# Redesigning a nanobody against a bacterial AMP-binding enzyme C-terminal domain-containing protein

Target sequence: MDDEGYLYLTDRKAFMIISGGVNIYPKETEDALIMHPKVADVAVFGVPHPEMGEEVKAVVQPANMSDIGEDLEAKFKFAFCKEKISHVKCPRSVDFEEELPRHPTGKLYKRLLKDRYWK

Starting nanobody, numbered sequentially along the chain: QVQLQESGGGLVQAGGSLRLSCAASGSISSKYRRTWYRQAPGKQREWVATMYDDGKKEYASSVEGRFTLSRDNAKNTVYLQMNSLKPEDTAVYYCNLETVRDDYWGQGTQVTVSS

A model of the two together, with the target as the first chain:
């Protein structure tokens, strides 16, 4: 994981989400989700949506892959974040990965994740 | 400006059925989804089922196969048909409507399932 200051500044500009005309910065959603005890790592970014332009997506590395089959996606979409941040910033879709993609230096490569959904 | 009215709650024996209604009134500029939540005394609010504006439906695993969403667009109403009710389904059921920008809640309707 890179210096938080550097990742925050880069993430803020490169990964701003425009959903339904609202500007959304993923850090708030990432900060909320990482607090959940079943979340080991998380990346939040915009993905294409036919009506809103983009929708907020979270890609979560769960603490245990076995937790996925217990409505975990729905918990993040409909409950946990909704009680902590404004509803526009809550993830509208959630995918799970056993490991998030990292550069050889250990740096999370959010652009690689995002690109999977835009092409 | 938007009001949600739940109805259809009541007392029913285990194995019985109820149909909840959530009628929306007022000016709604763009709907996104309508969701049922429930809350039993002393417990956190639990997600039950969601109907998206395009008709896609999602259900909590605890109710899938027993609960069915439907809607009447002319009345701006979403229904939750609850079959094979169990005592653990006892809760206040809340309707939530999300637009792109806004989040609206009803006041809830009590469902009590006796054994």
């Amino acid at each position: 994981m890179d210096d938080e200051g550097y990742l925050y500044l880069t993430d803020r500009k490169a990964f701003m989400i425009i959903s339904g005309g609202v500007n959304i910065y993923p850090k708030e959603t990432e900060d909320a989700l990482i607090m959940h005890p079943k979340v080991a790592d998380v990346a939040v970014f915009g993905v294409p949506h036919p009506e809103m332009g983009e929708e907020v997506k979270a890609v979560v590395q769960p603490a245990n892959m076995s937790d996925i089959g217990e409505d975990l996606e729905a918990k993040f979409k409909f409950a946990f974040c909704k009680e902590k941040i404004s509803h526009v910033k809550c993830p509208r879709s959630v995918d799970f990965e056993e490991e998030l993609p990292r550069h050889p230096t250990g740096k999370l490569y959010k652009r690689l994740l995002k690109d999977r959904y835009w092409k | 400006q938007v009001q949600l009215q739940e109805s259809g709650g009541g007392l029913v024996q285990a194995g019985g059925s109820l149909r909840l209604s959530c009628a929306a009134s007022g000016s709604i500029s763009s709907k996104y989804r309508r969701t049922w939540y429930r809350q039993a005394p002393g417990k956190q609010r639990e997600w039950v089922a969601t109907m998206y504006d395009d008709g896609k439906k999602e259900y909590a695993s605890s109710v899938e196969g027993r609960f069915t969403l439907s809607r009447d667009n002319a009345k701006n109403t979403v229904y939750l048909q609850m079959n094979s009710l169990k005592p653990e389904d006892t809760a206040v059921y809340y309707c939530n409507l999300e637009t792109v920008r806004d989040d609206y809640w009803g006041q809830g309707t009590q469902v009590t399932v006796s054994s």

All structures and outcomes here come from computational prediction, not measurement.

## Arg101Ile and Asp103Gln

With Arg101Ile and Asp103Gln, predicted binding suffers. In the binder's CDR3 loop, Arg101 touches target Val22 and makes a backbone hydrogen bond to His87, while Asp103 touches His87 and forms a salt bridge with target Lys82. Neither neutral replacement holds a steady contact, and the pose changes. The starting design remains the baseline.

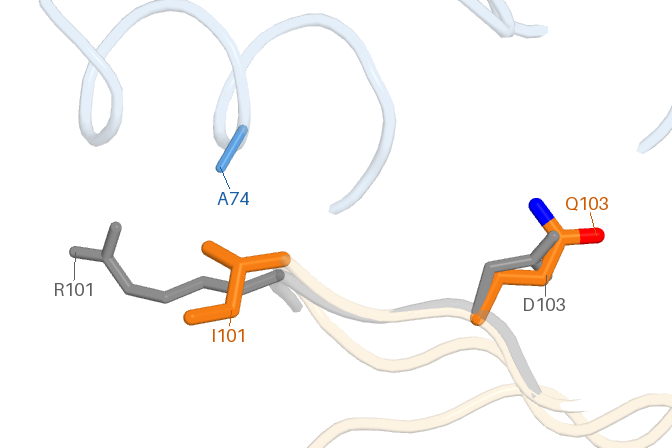
Arg101Ile and Asp103Gln near target Ala74, with the old binder laid onto the new pose, old side chains gray, new ones orange and target residues blue. Here and below, any dashes link polar atoms that lie close in one sampled model; the discussion ignores those that don't recur across predictions.

## Glu98Asp and Thr99Val

The verdict on Glu98Asp and Thr99Val is improved predicted binding. Glu98 in CDR3 pairs with target Lys82 and Arg92. The shorter aspartate keeps only the Arg92 salt bridge, but packs and hydrogen-bonds against target His87. Val99 loses threonine's faint His87 contact, while neighboring Val100 trades packing on target Gly20 for a backbone hydrogen bond to Arg92. Both mutations enter the baseline.

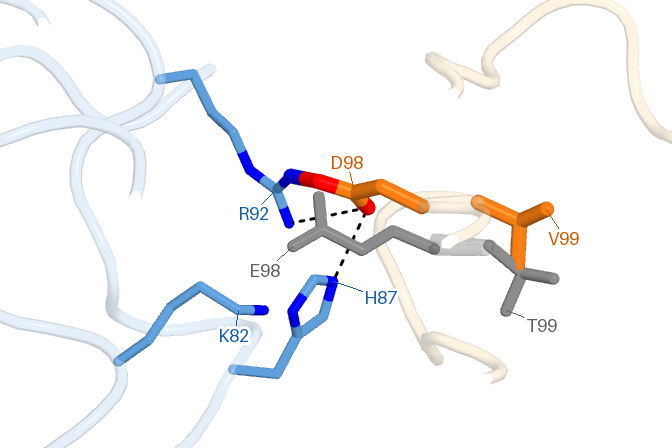
Glu98Asp and Thr99Val with target Lys82, His87 and Arg92.

## Arg33Tyr, Tyr52Phe and Glu58Tyr

Introduced together, Arg33Tyr, Tyr52Phe and Glu58Tyr severely compromise predicted affinity. No reliable pose emerges. In the baseline, Arg33 in CDR1 lies against target Phe78, while Tyr52 and Glu58 in CDR2 hold target Lys77 by a hydrogen bond and a salt bridge. Removing both the hydroxyl and the charge may leave that lysine unpartnered.

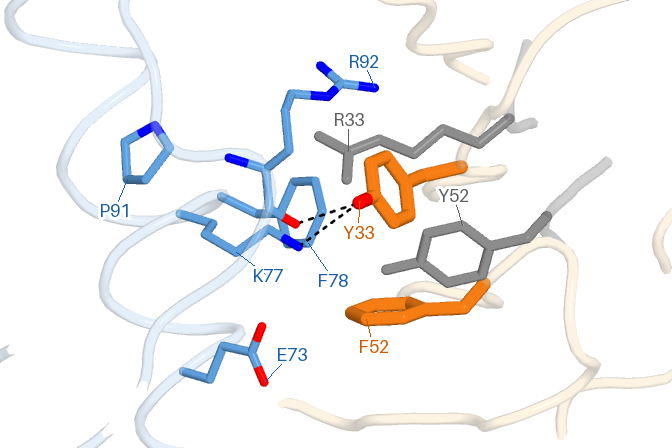
Arg33Tyr and Tyr52Phe with target Lys77, Phe78 and Arg92.

## Glu58Trp, Asp98Thr and Asp102Tyr

Following Glu58Trp, Asp98Thr and Asp102Tyr, the nanobody is expected to bind much more weakly. It finds no convincing placement. Three acids disappear, including the partners of target Lys77 and Arg92, which probably matches this positively charged surface poorly. Asp102 bonds to target His87 through its backbone, so its part is harder to judge.

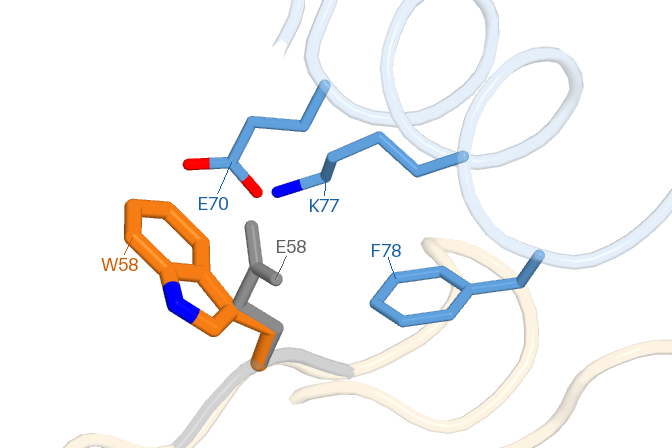
Glu58Trp laid onto the baseline pose, with target Glu70, Lys77 and Phe78.

## Asp98Lys, Val100Ala and Asp103Asn

For the modelled complex, Asp98Lys, Val100Ala and Asp103Asn make a strongly affinity-reducing change. The pose is unresolved. Lys98 would put a positive charge beside target Arg92, Asn103 cannot form the salt bridge to target Lys82, and Ala100 offers target Met52 less surface. Any of these could contribute.

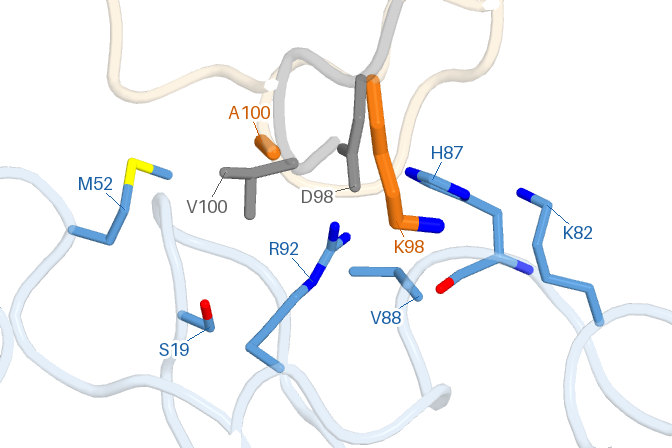
Asp98Lys and Val100Ala laid onto the baseline pose, with target Met52, Lys82, His87 and Arg92.

## Arg33Phe, Val100Ile and Asp102Gln

With Arg33Phe, Val100Ile and Asp102Gln, predicted binding suffers. The nanobody docks differently. Phe33 spreads over target Lys77, Phe78, Lys82 and His87, and Ile100 leaves target Met52 and Arg92 for the stretch from Glu70 to Phe78. Position 102 loses its backbone bond to target His87. The new packing apparently fails to repay the lost hydrogen bonds.

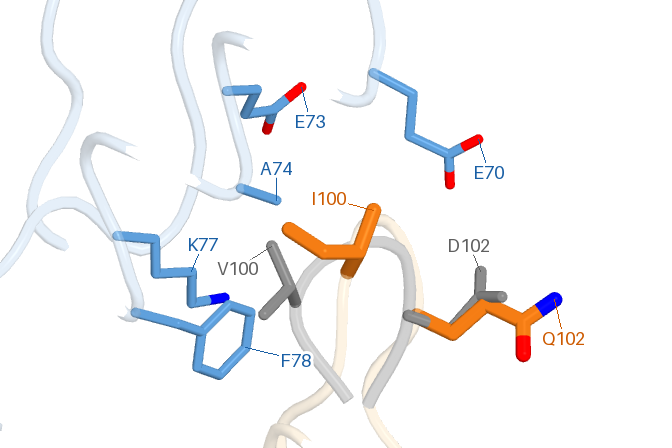
Val100Ile and Asp102Gln near target Glu73, Ala74 and Phe78, with the old binder laid onto the new pose.

## Thr35Gly and Arg101Thr

The verdict on Thr35Gly and Arg101Thr is reduced predicted binding. Arg101 now hydrogen-bonds to the backbone of target Gly20 and rests on Val22, whereas threonine, probably too short, only grazes the target. Gly35 in CDR1 gives up a light touch on target Phe78, and framework Tyr37 stops packing against that ring too.

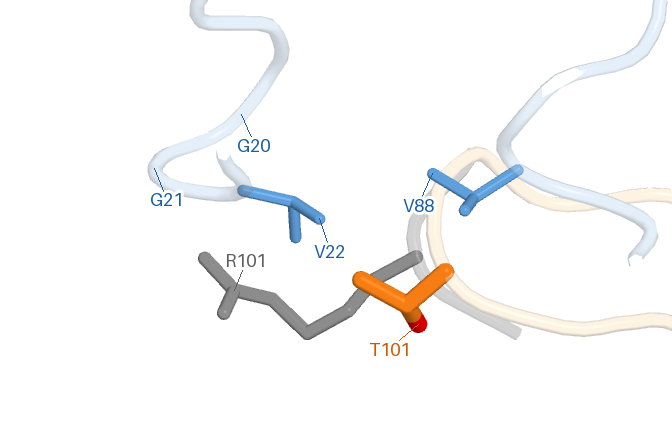
Arg101Thr with target Gly20, Val22 and Val88.

## Lys31Ile, Arg33Tyr and Tyr52Phe

Introduced together, Lys31Ile, Arg33Tyr and Tyr52Phe sharply lower predicted affinity. Ile31 in CDR1 loses lysine's contacts with target Glu51 and Met52. Tyr33 packs against target Phe78 and Arg92, and Phe52 exchanges the Lys77 hydrogen bond for contact with Phe78. Binder Asn96 and Asp98 gain bonds to target Lys82, while Val100 loses its bond to Arg92. These mixed changes do not explain so large a drop.

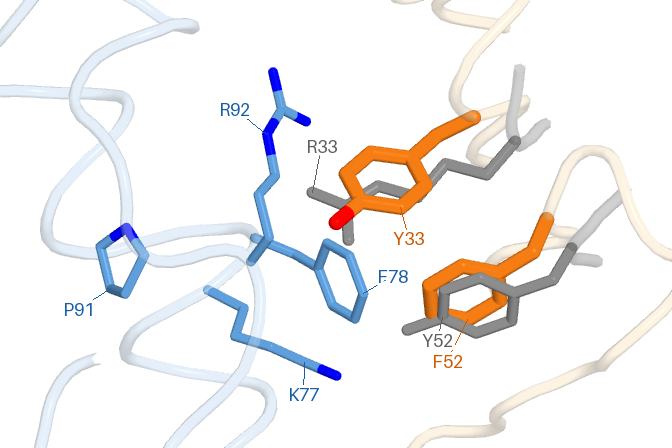
Arg33Tyr and Tyr52Phe with target Lys77, Phe78, Pro91 and Arg92.

## Arg33Leu, Asn96Asp and Val100Ile

Following Arg33Leu, Asn96Asp and Val100Ile, the nanobody is predicted to bind far more weakly. No dependable pose appears. Leucine might seem suited to target Phe78, aspartate at CDR3 position 96 to nearby Lys82, and isoleucine to Met52, so simple chemistry leaves this result unexplained.

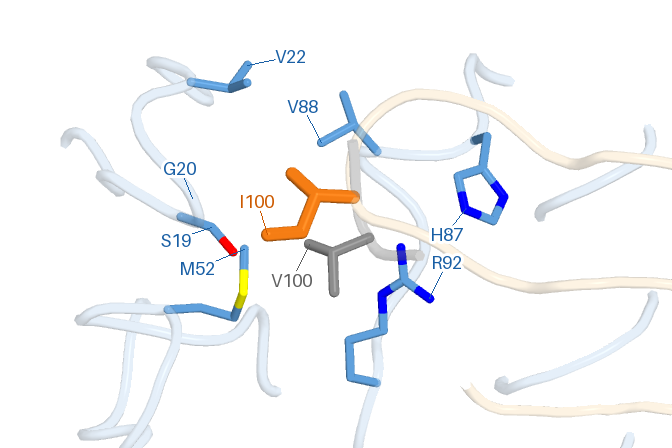
Val100Ile laid onto the baseline pose, with target Met52, His87, Val88 and Arg92.

## Lys31Asn, Tyr32Phe and Tyr52Trp

For the modelled complex, Lys31Asn, Tyr32Phe and Tyr52Trp make an affinity-enhancing change. The pose shifts. Position 31 lets go of target Glu51 and Met52, while position 32, previously without a steady contact, settles on His87 and Val88. Trp52 exchanges the hydrogen bond to target Lys77 for packing against Phe78 and Arg92, a plausible fit for a broad ring.

Binder Asp53 and Asp54 take over target Arg92 from Asp98. Binder Arg33 swaps one like-charged neighbor, Arg92, for another, Lys82, and Tyr37 loses its packing on Phe78. All three mutations join the baseline.

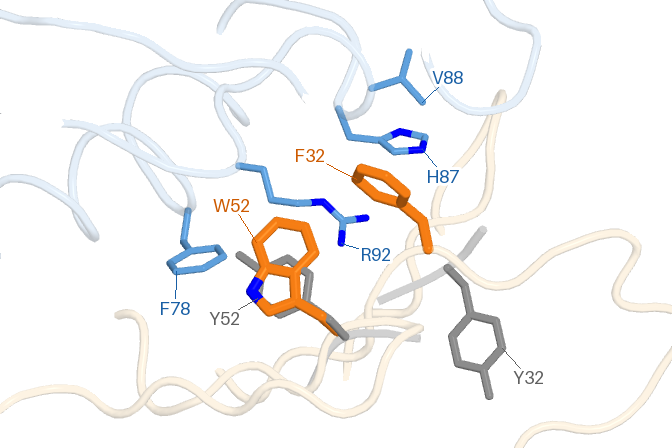
Tyr52Trp and Tyr32Phe near target Phe78, His87, Val88 and Arg92, with the old binder laid onto the new pose.

## Thr50Leu, Asp54Asn and Val100Tyr

With Thr50Leu, Asp54Asn and Val100Tyr, predicted binding suffers badly. The complex has no trustworthy pose. Asn54 removes a CDR2 charge that pairs with target Arg92. Thr50 sits against target Phe78 and Val100 now against target Val88, so larger side chains may crowd both spots.

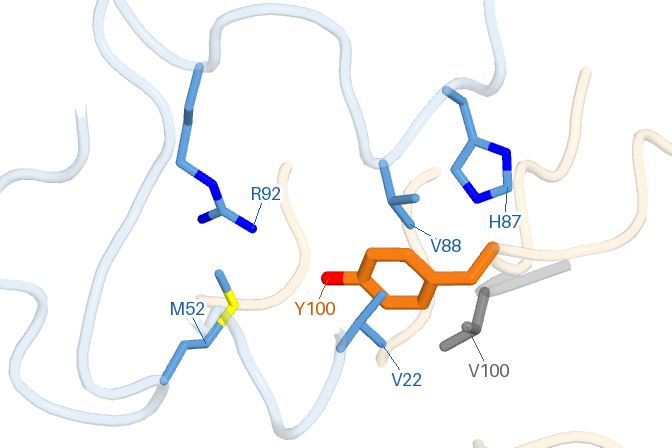
Val100Tyr laid onto the baseline pose, with target His87, Val88 and Arg92.

## Asp98Glu, Arg101Gly and Asp103Ser

The verdict on Asp98Glu, Arg101Gly and Asp103Ser is greatly reduced predicted binding. In the baseline, both aspartates pair with target Lys82. In the variant's different pose, Glu98 meets target Phe78 and Arg92, Ser103 holds no steady contact, and position 101 brushes Lys77 instead of His87. Losing both bridges to Lys82 is a likely cost.

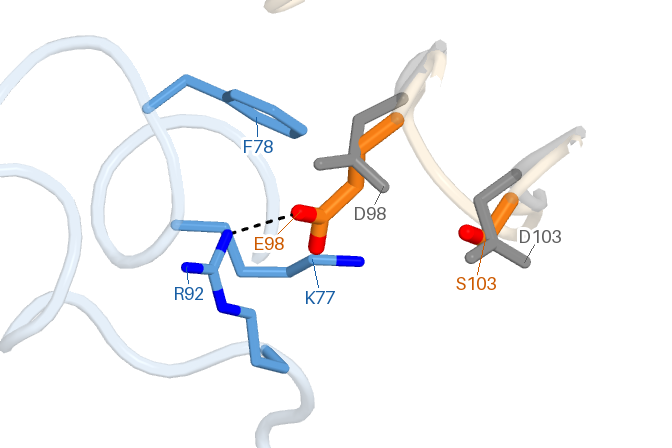
Asp98Glu and Asp103Ser near target Lys77, Phe78 and Arg92, with the old binder laid onto the new pose.

## Arg34Met, Lys57Thr and Val99Glu

Introduced together, Arg34Met, Lys57Thr and Val99Glu improve predicted affinity. Positions 34 in CDR1 and 57 in CDR2 make no steady target contact before or after, and Glu99 only skims target His87, losing valine's backbone bond there. Elsewhere, binder Asn31 gains contacts with target Met52 and His87, Arg33 reaches His87, and Asp54 loses its salt bridge to Arg92.

The benefit seems indirect, perhaps because a more negative binder suits this basic patch. This variant becomes the baseline.

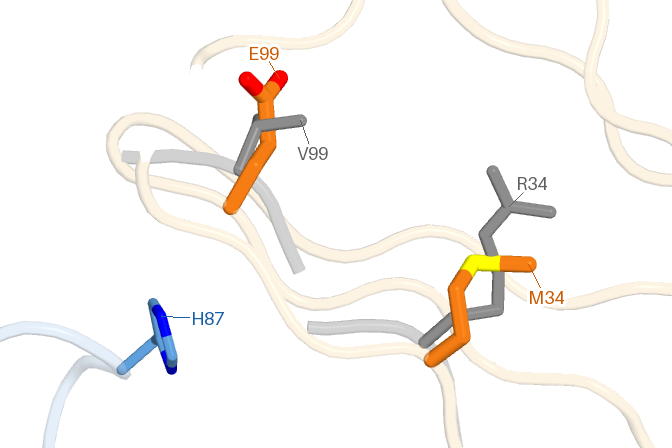
Val99Glu and Arg34Met with target His87.

## Arg33Ser, Thr50Val and Asp53Gly

Following Arg33Ser, Thr50Val and Asp53Gly, the nanobody is expected to bind much more weakly. Arg33 now hydrogen-bonds to the backbone of target Lys77 and packs against Phe78 and His87; little serine keeps none of this. Val50 preserves contact with Phe78, but Gly53 drops the salt bridge to target Arg92. Binder Asp54 picks up that arginine, apparently without making good the losses.

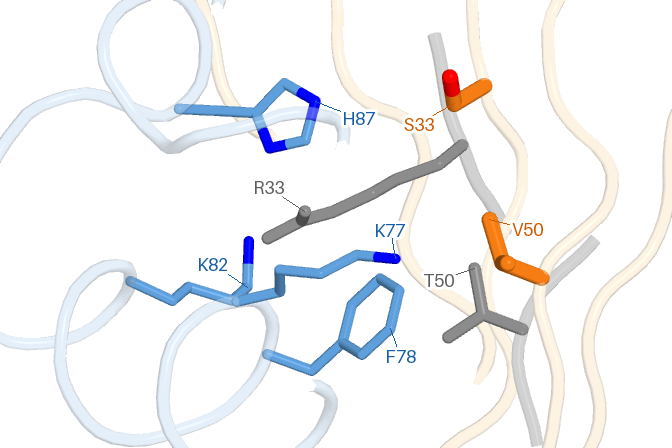
Arg33Ser and Thr50Val with target Lys77, Phe78, Lys82 and His87.

## Asn31Tyr, Asp54Ser and Asp98Glu

For the modelled complex, Asn31Tyr, Asp54Ser and Asp98Glu make a strongly affinity-reducing change. Asn31 hydrogen-bonds to target His87 and Arg92, but the bulkier tyrosine lands on Ala74, Phe78 and Ala79 in a different pose. Glu98 leaves target Lys82 for Lys77 and Arg92, and position 54 remains marginal. New salt bridges seem not to compensate for the abandoned arrangement.

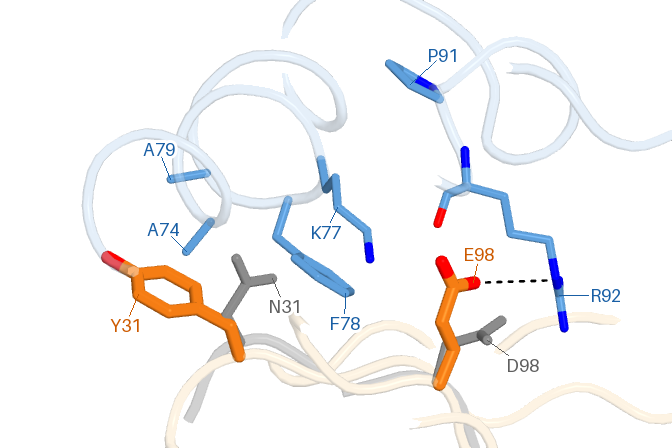
Asn31Tyr and Asp98Glu near target Ala74, Lys77, Phe78 and Arg92, with the old binder laid onto the new pose.

## Asn31Glu, Glu58Asp and Asn96Thr

With Asn31Glu, Glu58Asp and Asn96Thr, predicted binding suffers severely. No credible pose forms. Glu31 lacks asparagine's side-chain hydrogen-bond donor, Asp58 may fall short of target Lys77, and Thr96 may miss the hydrogen bond to target Lys82. Extra negative charge alone is evidently not enough.

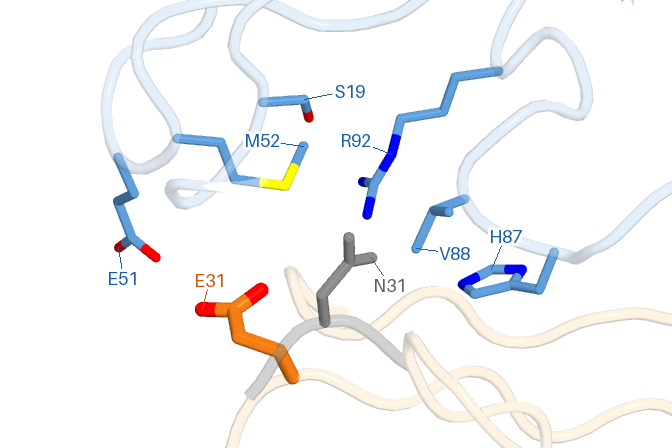
Asn31Glu laid onto the baseline pose, with target Met52, His87 and Arg92.

## Trp52Phe, Asp98Glu and Val100Leu

The verdict on Trp52Phe, Asp98Glu and Val100Leu is much weaker predicted binding. The nanobody reorients. Phe52 keeps target Phe78 but trades Arg92 for Lys82 and His87, while Leu100 moves from target Val88 to the region around Ala74. Glu98 again forsakes target Lys82 for Lys77 and Arg92. Even conservative substitutions, in combination, appear to unsettle this fit.

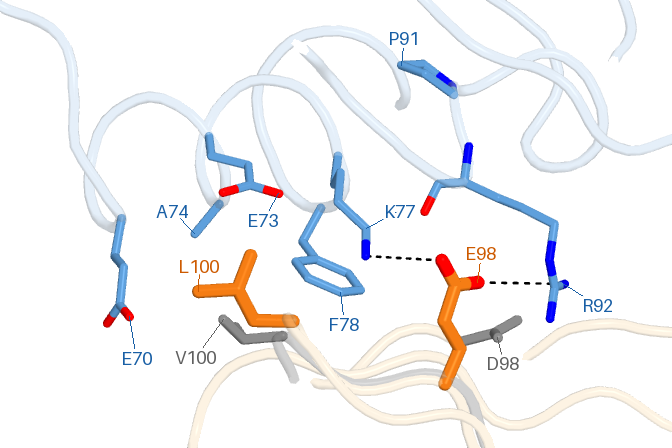
Val100Leu and Asp98Glu near target Ala74, Lys77, Phe78 and Arg92, with the old binder laid onto the new pose.

## What the target wants

The best design is the Arg34Met, Lys57Thr and Val99Glu variant, which also carries Lys31Asn, Tyr32Phe, Tyr52Trp and Glu98Asp. Its interface is confidently modelled, and its predicted binding is far better than the starting nanobody's.

Final sequence: QVQLQESGGGLVQAGGSLRLSCAASGSISSNFRMTWYRQAPGKQREWVATMWDDGKTEYASSVEGRFTLSRDNAKNTVYLQMNSLKPEDTAVYYCNLDEVRDDYWGQGTQVTVSS

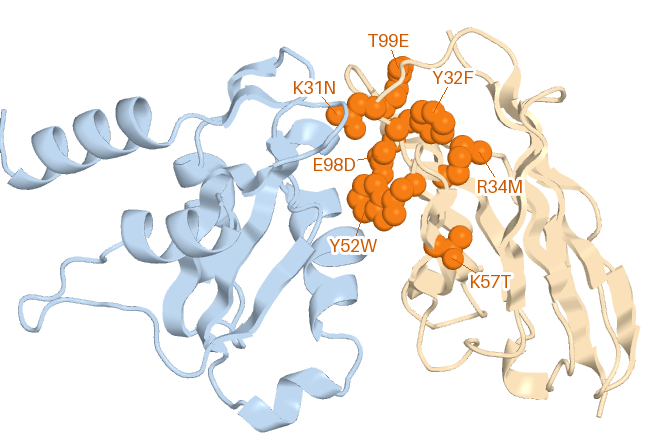
The final complex, with the target pale blue, the binder pale orange and side chains that differ from the start as orange spheres.

Because mutations always come in groups, no single residue's contribution is isolated. Still, the predictions favor enclosing target Phe78 with binder Arg33, Trp47, Thr50 and the large ring of Trp52, while Tyr37 hydrogen-bonds to its backbone.

Around that center, they favor well-placed acids: binder Glu58 for target Lys77, Asp53 for Arg92, and Asp98 and Asp103 for Lys82, supported by Asn96 and Trp105. At the edges, the binder's compact, polar Asn31 bonds to target His87 and Arg92, its small, hydrophobic Val100 meets Val88, and its Ser61 bonds to Asp71.

The predictions disfavor combinations that neutralize or reverse these acids, or replace binder Arg33, Val100 or Arg101. Length seems to matter alongside charge: every variant that restores glutamate at binder position 98 changes pose and fares far worse, and shortening Glu58 is also best avoided.